The target was 2-keto-4-pentenoate hydratase from Acetobacteraceae.

Target sequence: MITLDLAPPGEISLVCDTASAAVRLLSGRHTRAPLQALDDSEVPRTEDDAYRIQDAVAAALIVDQGNIMGWKVGAPSPTGLPFAAPLHEATLFNGDTTLAPGLCRHRGVEAEIVYRLGRDLPWRDQPWSLGEVMDAIDSVHTAIEIIDTRFVRPGSQPRLVHLADQASHGALVIGQGAKAWQRLSPFCDTVRLAFSDGRVIEHIGGNSAGDPRRLLVWLANHAMDRGIPLMAGCMITTGSMTDTIFVPHRA

Starting binder sequence: MEEVTKKEAKEILEALKKKYGDINFDIIEFLRKHFRGAPSGTFKVFLILRDKDGNVVKFFEFRFRVKDE

Structure prediction before any mutation:
């Protein structure tokens, strides 16, 4: 016989109330009014707290936004600890998509490189190796991530609070893929952002998080450890090739 | 985190449905979606309580490890 303990927290706790944090973040999406902050008891104190909040929000979003079919992964420096957030089908767009007004409250824009998995990396006892993860990728794409937050503005909260808030994801617009991607140099590729008002920003150079291959390997094992192993068709964006550029919302 | 078989996972689902009765069916469907057709491995399961307007009001979190049998 299996005994299930579903009792909610009944006492004042010195640990993060991740369920309450998730409810508050979801309420911000529903009302579309910006949150000022989480309550002190809701503030994540560790990456694990942040990822528990992130997972709870992601589970609830499946009803409205579909399955997890993408990930963002980044790091603060070439050797820094990576971080990640899952992305749902409804916020993954192809090429020339016109985003609905109000889809994202804040309109920060980042140019990024996306890697698509061609096969599953299911759970197993041993970590996925670099070779195995790279062999699973079947195409590489340019992409634009629309940065958003459920709070007053991006960066207004502690790092772990924004991490819990889907790492400030709004939407991802994915360009055409290259199947011969091994000939590309992710560090040296030119990135172009073209805006509807005619502005073009070019960036030559690599990802500020360093080698994207370490991010992809880290993600494969991180997601597996969180119980959400990477599946075929998953789109993985590896962080910004440019600084974040905020575009005013059009009237 | 408790490791369970697919049969034990079904028993847990039945117990949750019995305990919480007419609560949101989407909570149970989330578990089914992630269990159905999945390879062996660790899965997170959330029971998500929604009010009549669809707002999430509470979570219960647990993890399953599904083993091949």
């Amino acid at each position: 016989m299996i005994t299930l303990d579903l009792a909610p927290p009944g006492e004042i706790s010195l640990v993060c109330d991740t369920a309450s944090a998730a409810v508050r973040l979801l309420s911000g999406r529903h009302t579309r009014a910006p949150l000022q902050a989480l309550d002190d008891s809701e503030v994540p104190r560790t990456e694990d707290d942040a990822y528990r909040i992130q997972d709870a929000v992601a589970a609830a979003l499946i009803v409205d936004q579909g399955n997890i079919m993408g990930w963002k992964v980044g790091a603060p420096s070439p050797t820094g600890l990576p971080f990640a957030a899952p992305l749902h089908e409804a916020t993954l767009f192809n090429g020339d998509t016109t985003l609905a007004p109000g889809l994202c409250r804040h309109r920060g824009v980042e140019a990024e490189i996306v890697y698509r998995l061609g096969r599953d990396l299911p759970w197993r006892d041993q970590p996925w190796s670099l070779g195995e993860v790279m062999d699973a990728i079947d195409s590489v794409h340019t992409a634009i991530e629309i940065i958003d937050t459920r709070f007053v503005r991006p960066g207004s909260q502690p790092r772990l609070v924004h991490l819990a808030d889907q790492a400030s994801h709004g939407a991802l617009v994915i360009g055409q893929g290259a199947k011969a991607w091994q000939r590309l140099s992710p560090f040296c590729d030119t990135v172009r952002l073209a805006f509807s008002d005619g502005r073009v920003i070019e960036h030559i150079g690599g990802n500020s998080a360093g080698d994207p291959r370490r991010l992809l390997v880290w993600l494969a094992n991180h997601a597996m450890d969180r119980g959400i192993p990477l599946m075929a068709g998953c789109m993985i964006t590896t962080g910004s090739m440019t600084d974040t550029i905020f575009v005013p919302h059009r009237a | 985190m408790e490791e369970v078989t697919k049969k034990e996972a079904k028993e847990i689902l039945e117990a949750l449905k019995k305990k919480y009765g007419d609560i949101n069916f989407d909570i149970i469907e989330f578990l089914r979606k992630h269990f159905r057709g999945a390879p062996s491995g660790t899965f997170k399961v959330f029971l998500i309580l929604r009010d009549k307007d669809g707002n999430v009001v509470k979570f219960f979190e647990f993890r399953f490890r599904v083993k091949d049998e």

All structures and binding effects described here were predicted by computation, and none was measured.

## Design 1: I12K, R36K, F46Y

The binder received I12K in its helix, R36K in a loop and F46Y in strand 3. The starting sequence, which served as the baseline, had no reliable placement on the target, so the old residues had no assignable contacts. The design ranked worse and was dropped. Its placement was also uncertain, leaving the decline unexplained.

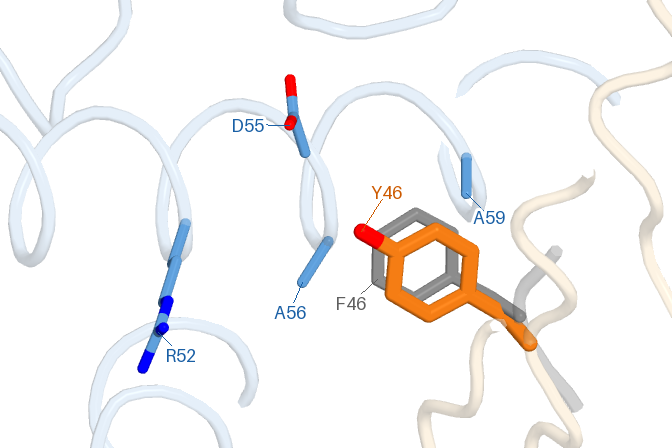
Binder swap F46Y near target R52, D55, A56 and A59, with the old side chain in gray, the new one in orange and target residues in blue. Dashes in these pictures mark polar contacts in a single prediction; the text follows the consensus of the predictions, so the two can differ.

## Design 2: F30Y, L31A

F30Y added a hydroxyl to a ring in binder strand 1, and L31A shortened the neighboring loop residue. Neither had known target partners. The ranking was essentially unchanged, no dependable binding position emerged, and the baseline stayed.

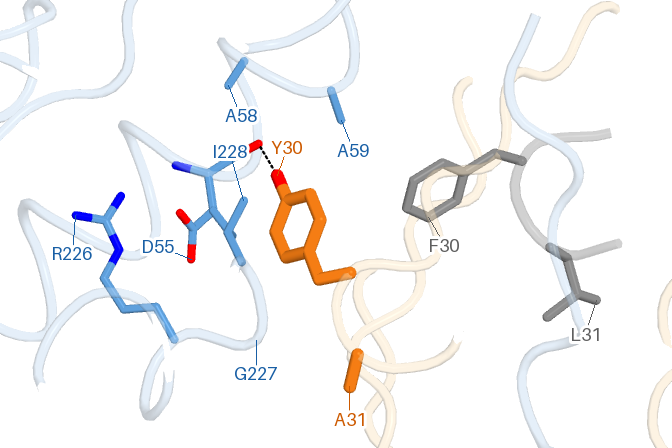
Binder swaps F30Y and L31A near target D55, A58, A59 and R226 to I228.

## Design 3: L31A, F46Y

L31A was next paired with F46Y, again at binder positions without established contacts. This design ranked level with the baseline and was not kept. The smaller loop residue and added hydroxyl left the placement unresolved.

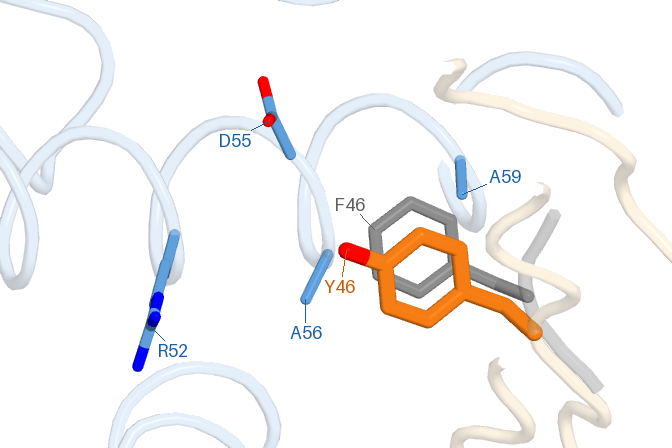
Binder swap F46Y near target R52, D55, A56 and A59.

## Design 4: F30Y, H34R

F30Y was combined with H34R, which put a long, positive side chain in binder strand 2. The old residues' partners were unknown. The modelled interaction stayed about the same and remained poorly defined, so the baseline held.

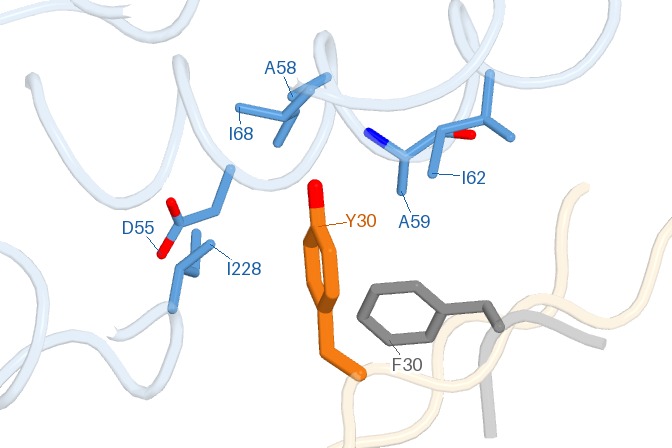
Binder swap F30Y near target D55, A58, A59, I62, I68 and I228.

## Design 5: L16M, F59Y

L16M made a side chain in the binder's helix more flexible, and F59Y made a ring in strand 4 more polar. Neither site had defined contacts. The pair ranked worse and was discarded, with no trustworthy structure to suggest why.

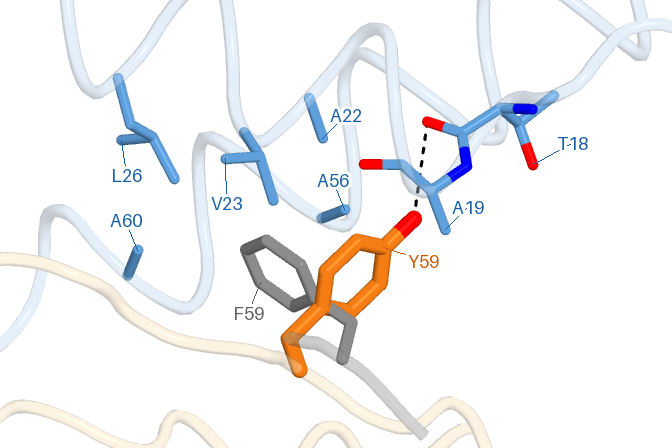
Binder swap F59Y near target A19, A22, V23, L26, A56 and A60.

## Design 6: L31A, H34R, K44N

L31A and H34R were joined by K44N, which removed a positive charge from binder strand 3. None of the old residues could be located on the target. The design ranked better and became the baseline.

The binder now had a credible placement, although A31 only grazed target G227, and R34 and N44 made no consistent contact. The effect may have been indirect, through the shape of the binder's sheet. K44N was the only previously untried swap, but it was not tested alone.

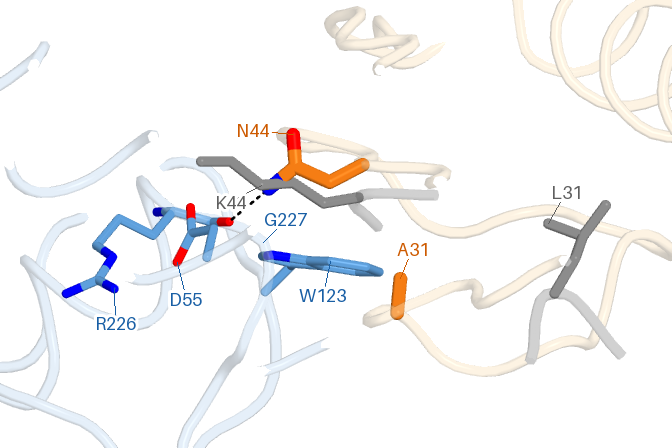
Binder swaps K44N and L31A near target D55, W123, R226 and G227.

## Design 7: V4T, F30M, F43E

The swaps were V4T in a loop, F30M in strand 1 and F43E in strand 3. Binder F30 had rested against target D55, A58, A59, I62, I68 and I228. V4 had brushed target I2, and F43 had no regular partner.

The modelled interaction became much weaker, and the design was rejected. Its placement was no longer reliable. Flexible methionine may have filled the largely nonpolar site less well than a flat ring, though the other swaps could have contributed.

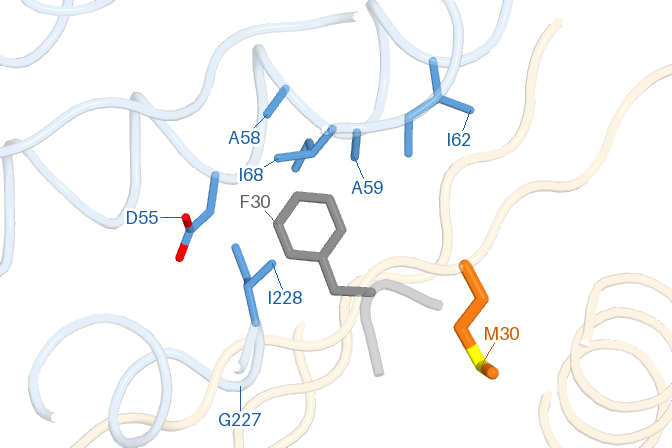
Binder swap F30M near target D55, A58, A59, I62, I68 and I228.

## Design 8: A15L, F30L, E61I

F30L replaced the same ring, alongside A15L in the helix and E61I in strand 4. Binder A15 had lightly touched target L4, and E61 had formed a salt bridge with target R52.

This design ranked far worse and was set aside, with no dependable position on the target. The result again suggested that an aliphatic side chain could not replace the ring, but the removal of a charge pair was another possible cause.

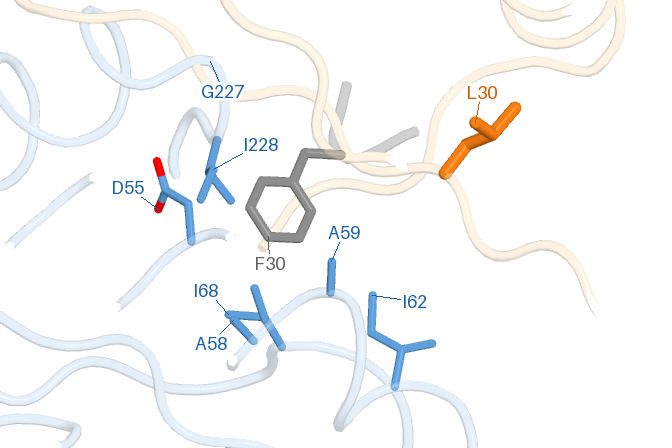
Binder swap F30L near target D55, A58, A59, I62, I68 and I228.

## Design 9: R32G, F59K

R32G removed a loop side chain that had no stable contact. F59K replaced a binder ring lying on target A19, A22, V23, L26, A56 and A60.

The ranking fell sharply, so the baseline stayed. The binder could no longer be placed with confidence. Burying lysine's charge against this nonpolar helical surface was probably costly, and glycine may also have loosened the loop.

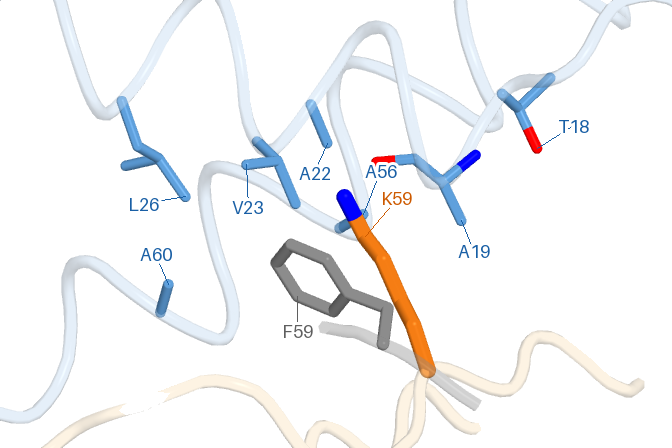
Binder swap F59K near target A19, A22, V23, L26, A56 and A60.

## Design 10: I28E, N44D, N55Y

I28E and N44D added negative charges to binder strands 1 and 3, while N55Y enlarged a loop residue. I28 had pressed on target A59, N55 had skimmed target H30, and N44 had no lasting contact.

A much weaker modelled interaction ruled the design out. No reliable placement remained. Glutamate was a plausible cause, since alanine's methyl group offered nothing to offset a buried charge.

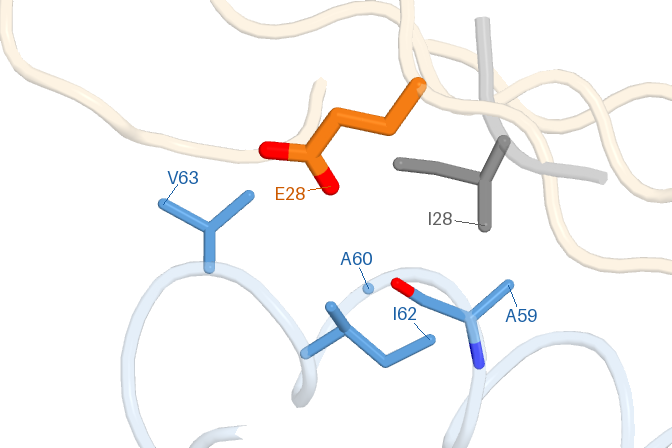
Binder swap I28E near target A59, A60, I62 and V63.

## Design 11: I28V, F46Y

I28V trimmed the binder residue on target A59. F46Y added a hydroxyl to the ring lying across target D55, A56 and A59. The modelled interaction grew stronger, and both swaps were carried forward.

Both residues kept their partners, while binder R50 lost a hydrogen bond to the backbone of target A60. The contacts did not explain the gain, although both swaps preserved nonpolar packing. F46Y had brought no evident benefit in designs 1 and 3, which lacked a defined interface.

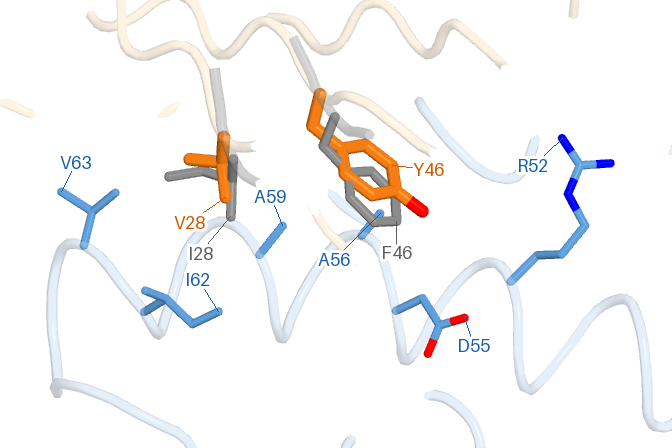
Binder swaps F46Y and I28V near target R52, D55, A56, A59, I62 and V63.

## Design 12: K33H, R50V, N55S

The swaps were K33H in strand 2, R50V in strand 3 and N55S in a loop. Binder K33 had leaned on target R226, R50 had formed a salt bridge with target D64, and N55 had hydrogen-bonded to target H30.

The design ranked far below the baseline and was dropped. Its position on the target became uncertain. Valine could not maintain the salt bridge, which was a likely cost, but all three swaps disturbed existing contacts.

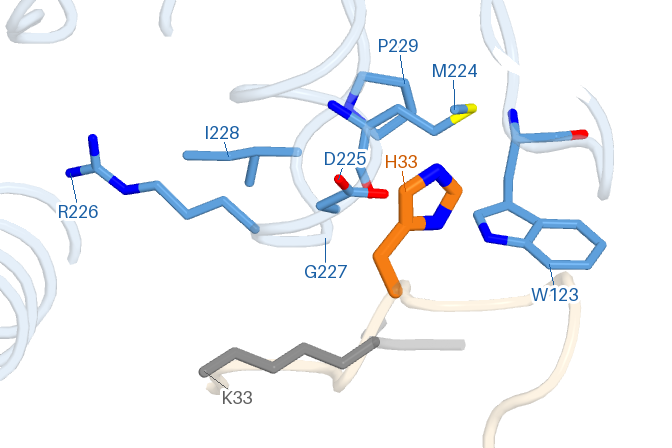
Binder swap K33H near target W123, D225, R226, G227 and I228.

## Design 13: F43V, N55V, F59L

F43V, N55V and F59L introduced branched nonpolar side chains. Binder F43 had no persistent contact, N55 had its hydrogen bond to target H30, and F59 had covered target A22, V23, L26, A56 and A60. The combination ranked better and became the baseline.

V55 now packed against target S27 and H30, L59 sat on target A19 and A56, and V43 remained unengaged. Packing at position 55 may have compensated for the hydrogen bond. Unlike lysine or tyrosine, leucine kept position 59 wholly nonpolar.

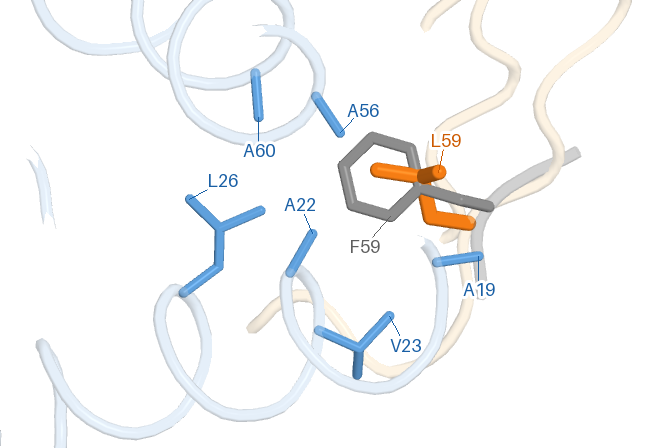
Binder swap F59L near target A19, A22, V23, L26, A56 and A60.

## Design 14: F30Y, R36K, L49G

F30Y modified the binder ring in the site lined by target A58, I62, I68 and I228. R36K replaced a loop arginine that lay against target D125 and hydrogen-bonded to its backbone. L49G removed a strand 3 side chain with no regular contact. The modelled interaction strengthened, and all three swaps were kept.

Y30 retained the old ring's partners, consistent with a preference for an aromatic residue. K36 still touched D125 without the hydrogen bond, G49 stayed unengaged, and binder R50 gained packing on target V63. No single swap could be credited.

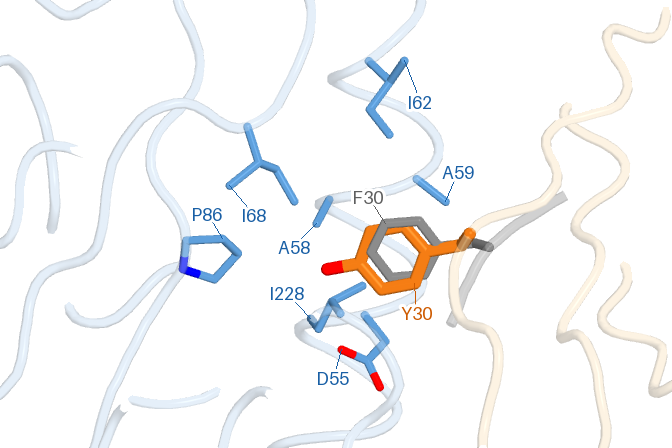
Binder swap F30Y near target D55, A58, A59, I62, I68, P86 and I228.

## Design 15: M1W, V28A, K36M

M1W enlarged the binder's first residue, which had grazed target R52. V28A shortened the residue on target A59, and K36M removed the charge beside target D125. The design ranked worse and was not retained.

W1 packed on R52, and binder E61 gained contacts with target T18 and A19. However, A28 and M36 kept only glancing contact, binder D26 left target V63, and the salt bridge from binder R50 to target D64 disappeared. These losses apparently outweighed the gains, and alanine was probably too small at position 28.

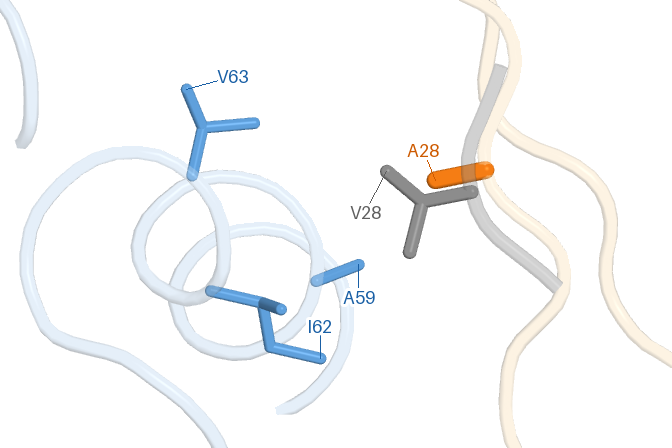
Binder swap V28A near target A59, I62 and V63.

## Design 16: K19E, N24S, A31G

K19E in the helix and N24S in strand 1 altered binder residues with no consistent contacts. A31G removed a methyl group resting on target G227. The ranking hardly moved, and the baseline stayed.

G31 only brushed target R226, G227 and I228, while E19 and S24 remained unengaged. The methyl contact therefore seemed dispensable.

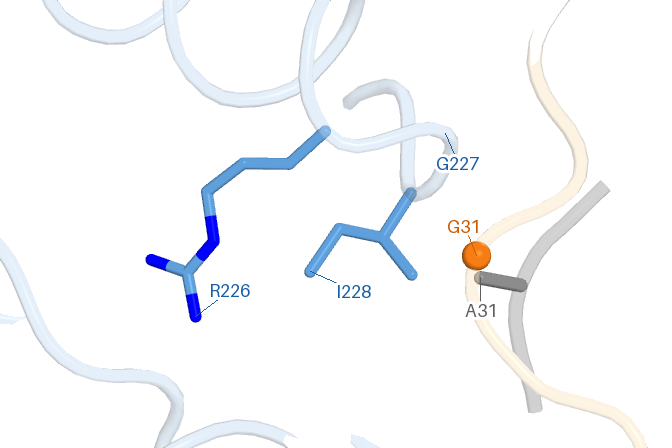
Binder swap A31G near target R226, G227 and I228.

## Design 17: R34Y, V56M

R34Y replaced a strand 2 arginine lying against target W123, and V56M lengthened a loop residue on target L26. The modelled interaction weakened greatly, and the design was rejected.

No credible placement survived. Tyrosine could not supply arginine's potential cation–π attraction to tryptophan, and methionine may have crowded L26, but the two effects could not be separated.

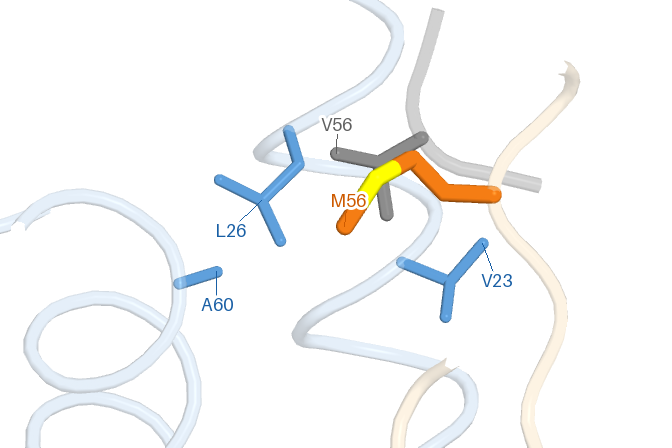
Binder swap V56M near target V23, L26 and A60.

## Design 18: F25W, I27F

F25W and I27F enlarged two residues in binder strand 1, neither of which had a stable target contact. The design ranked better and replaced the baseline.

Neither new ring engaged the target. Elsewhere, binder E61 gained packing on target A19, and binder A31 lost its packing on target G227. The larger rings may have steadied the binder's own fold, but the contacts gave no clear explanation.

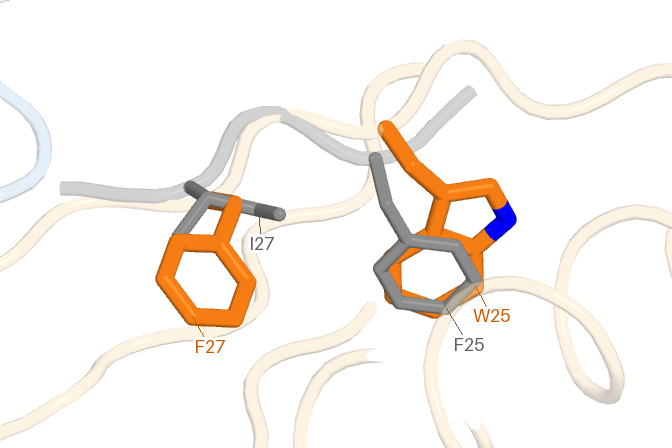
Binder swaps F25W and I27F, with no target residue close enough to be drawn.

## What the predictions favored

Design 18 was the best overall. It ranked far better than the start and had a confidently predicted interface.

Final binder sequence: MEEVTKKEAKEILEALKKKYGDINWDFVEYARKRFKGAPSGTVNVYLIGRDKDGVVVKLFEFRFRVKDE

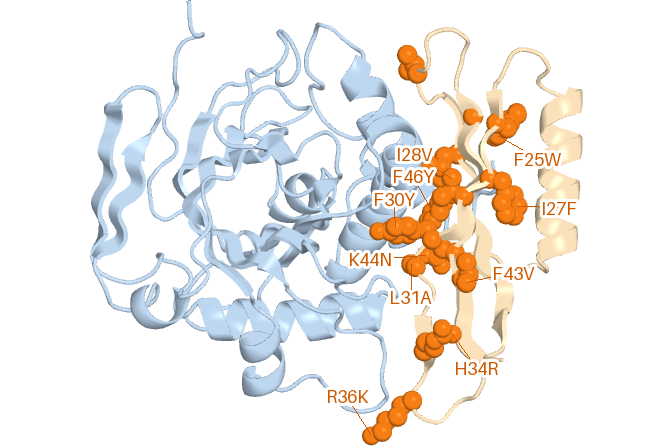
The final complex, with the target in pale blue, the binder in pale orange and side chains that differ from the start as orange spheres.

The predictions favored a binder sheet that laid nonpolar side chains across the target's helices, though the preference at each position was inferred from grouped swaps. Binder position 30 suited an aromatic ring in the site formed by target D55, A58, A59, I62, I68 and I228. Beside it, binder V28 and Y46 covered target A59, and I48 covered target A60. Branched nonpolar residues suited binder positions 55, 56 and 59, which met target S27 and H30, L26, and A19 and A56, respectively.

Polar and charged groups completed the modelled interface. Binder R50 paired with target D64 and hydrogen-bonded to the A60 backbone, and binder E61 hydrogen-bonded to target T18. Binder K33, R34 and K36 lay against target R226, W123 and D125, respectively, while the backbones of binder R32 and G37 hydrogen-bonded to target G227 and D125.

The predictions disfavored designs that removed the ring at binder position 30, put a charge at 28 or 59, shrank 28 to alanine or lengthened 56. They also disfavored those that gave up the charged side chains at 33, 34, 36, 50 or 61.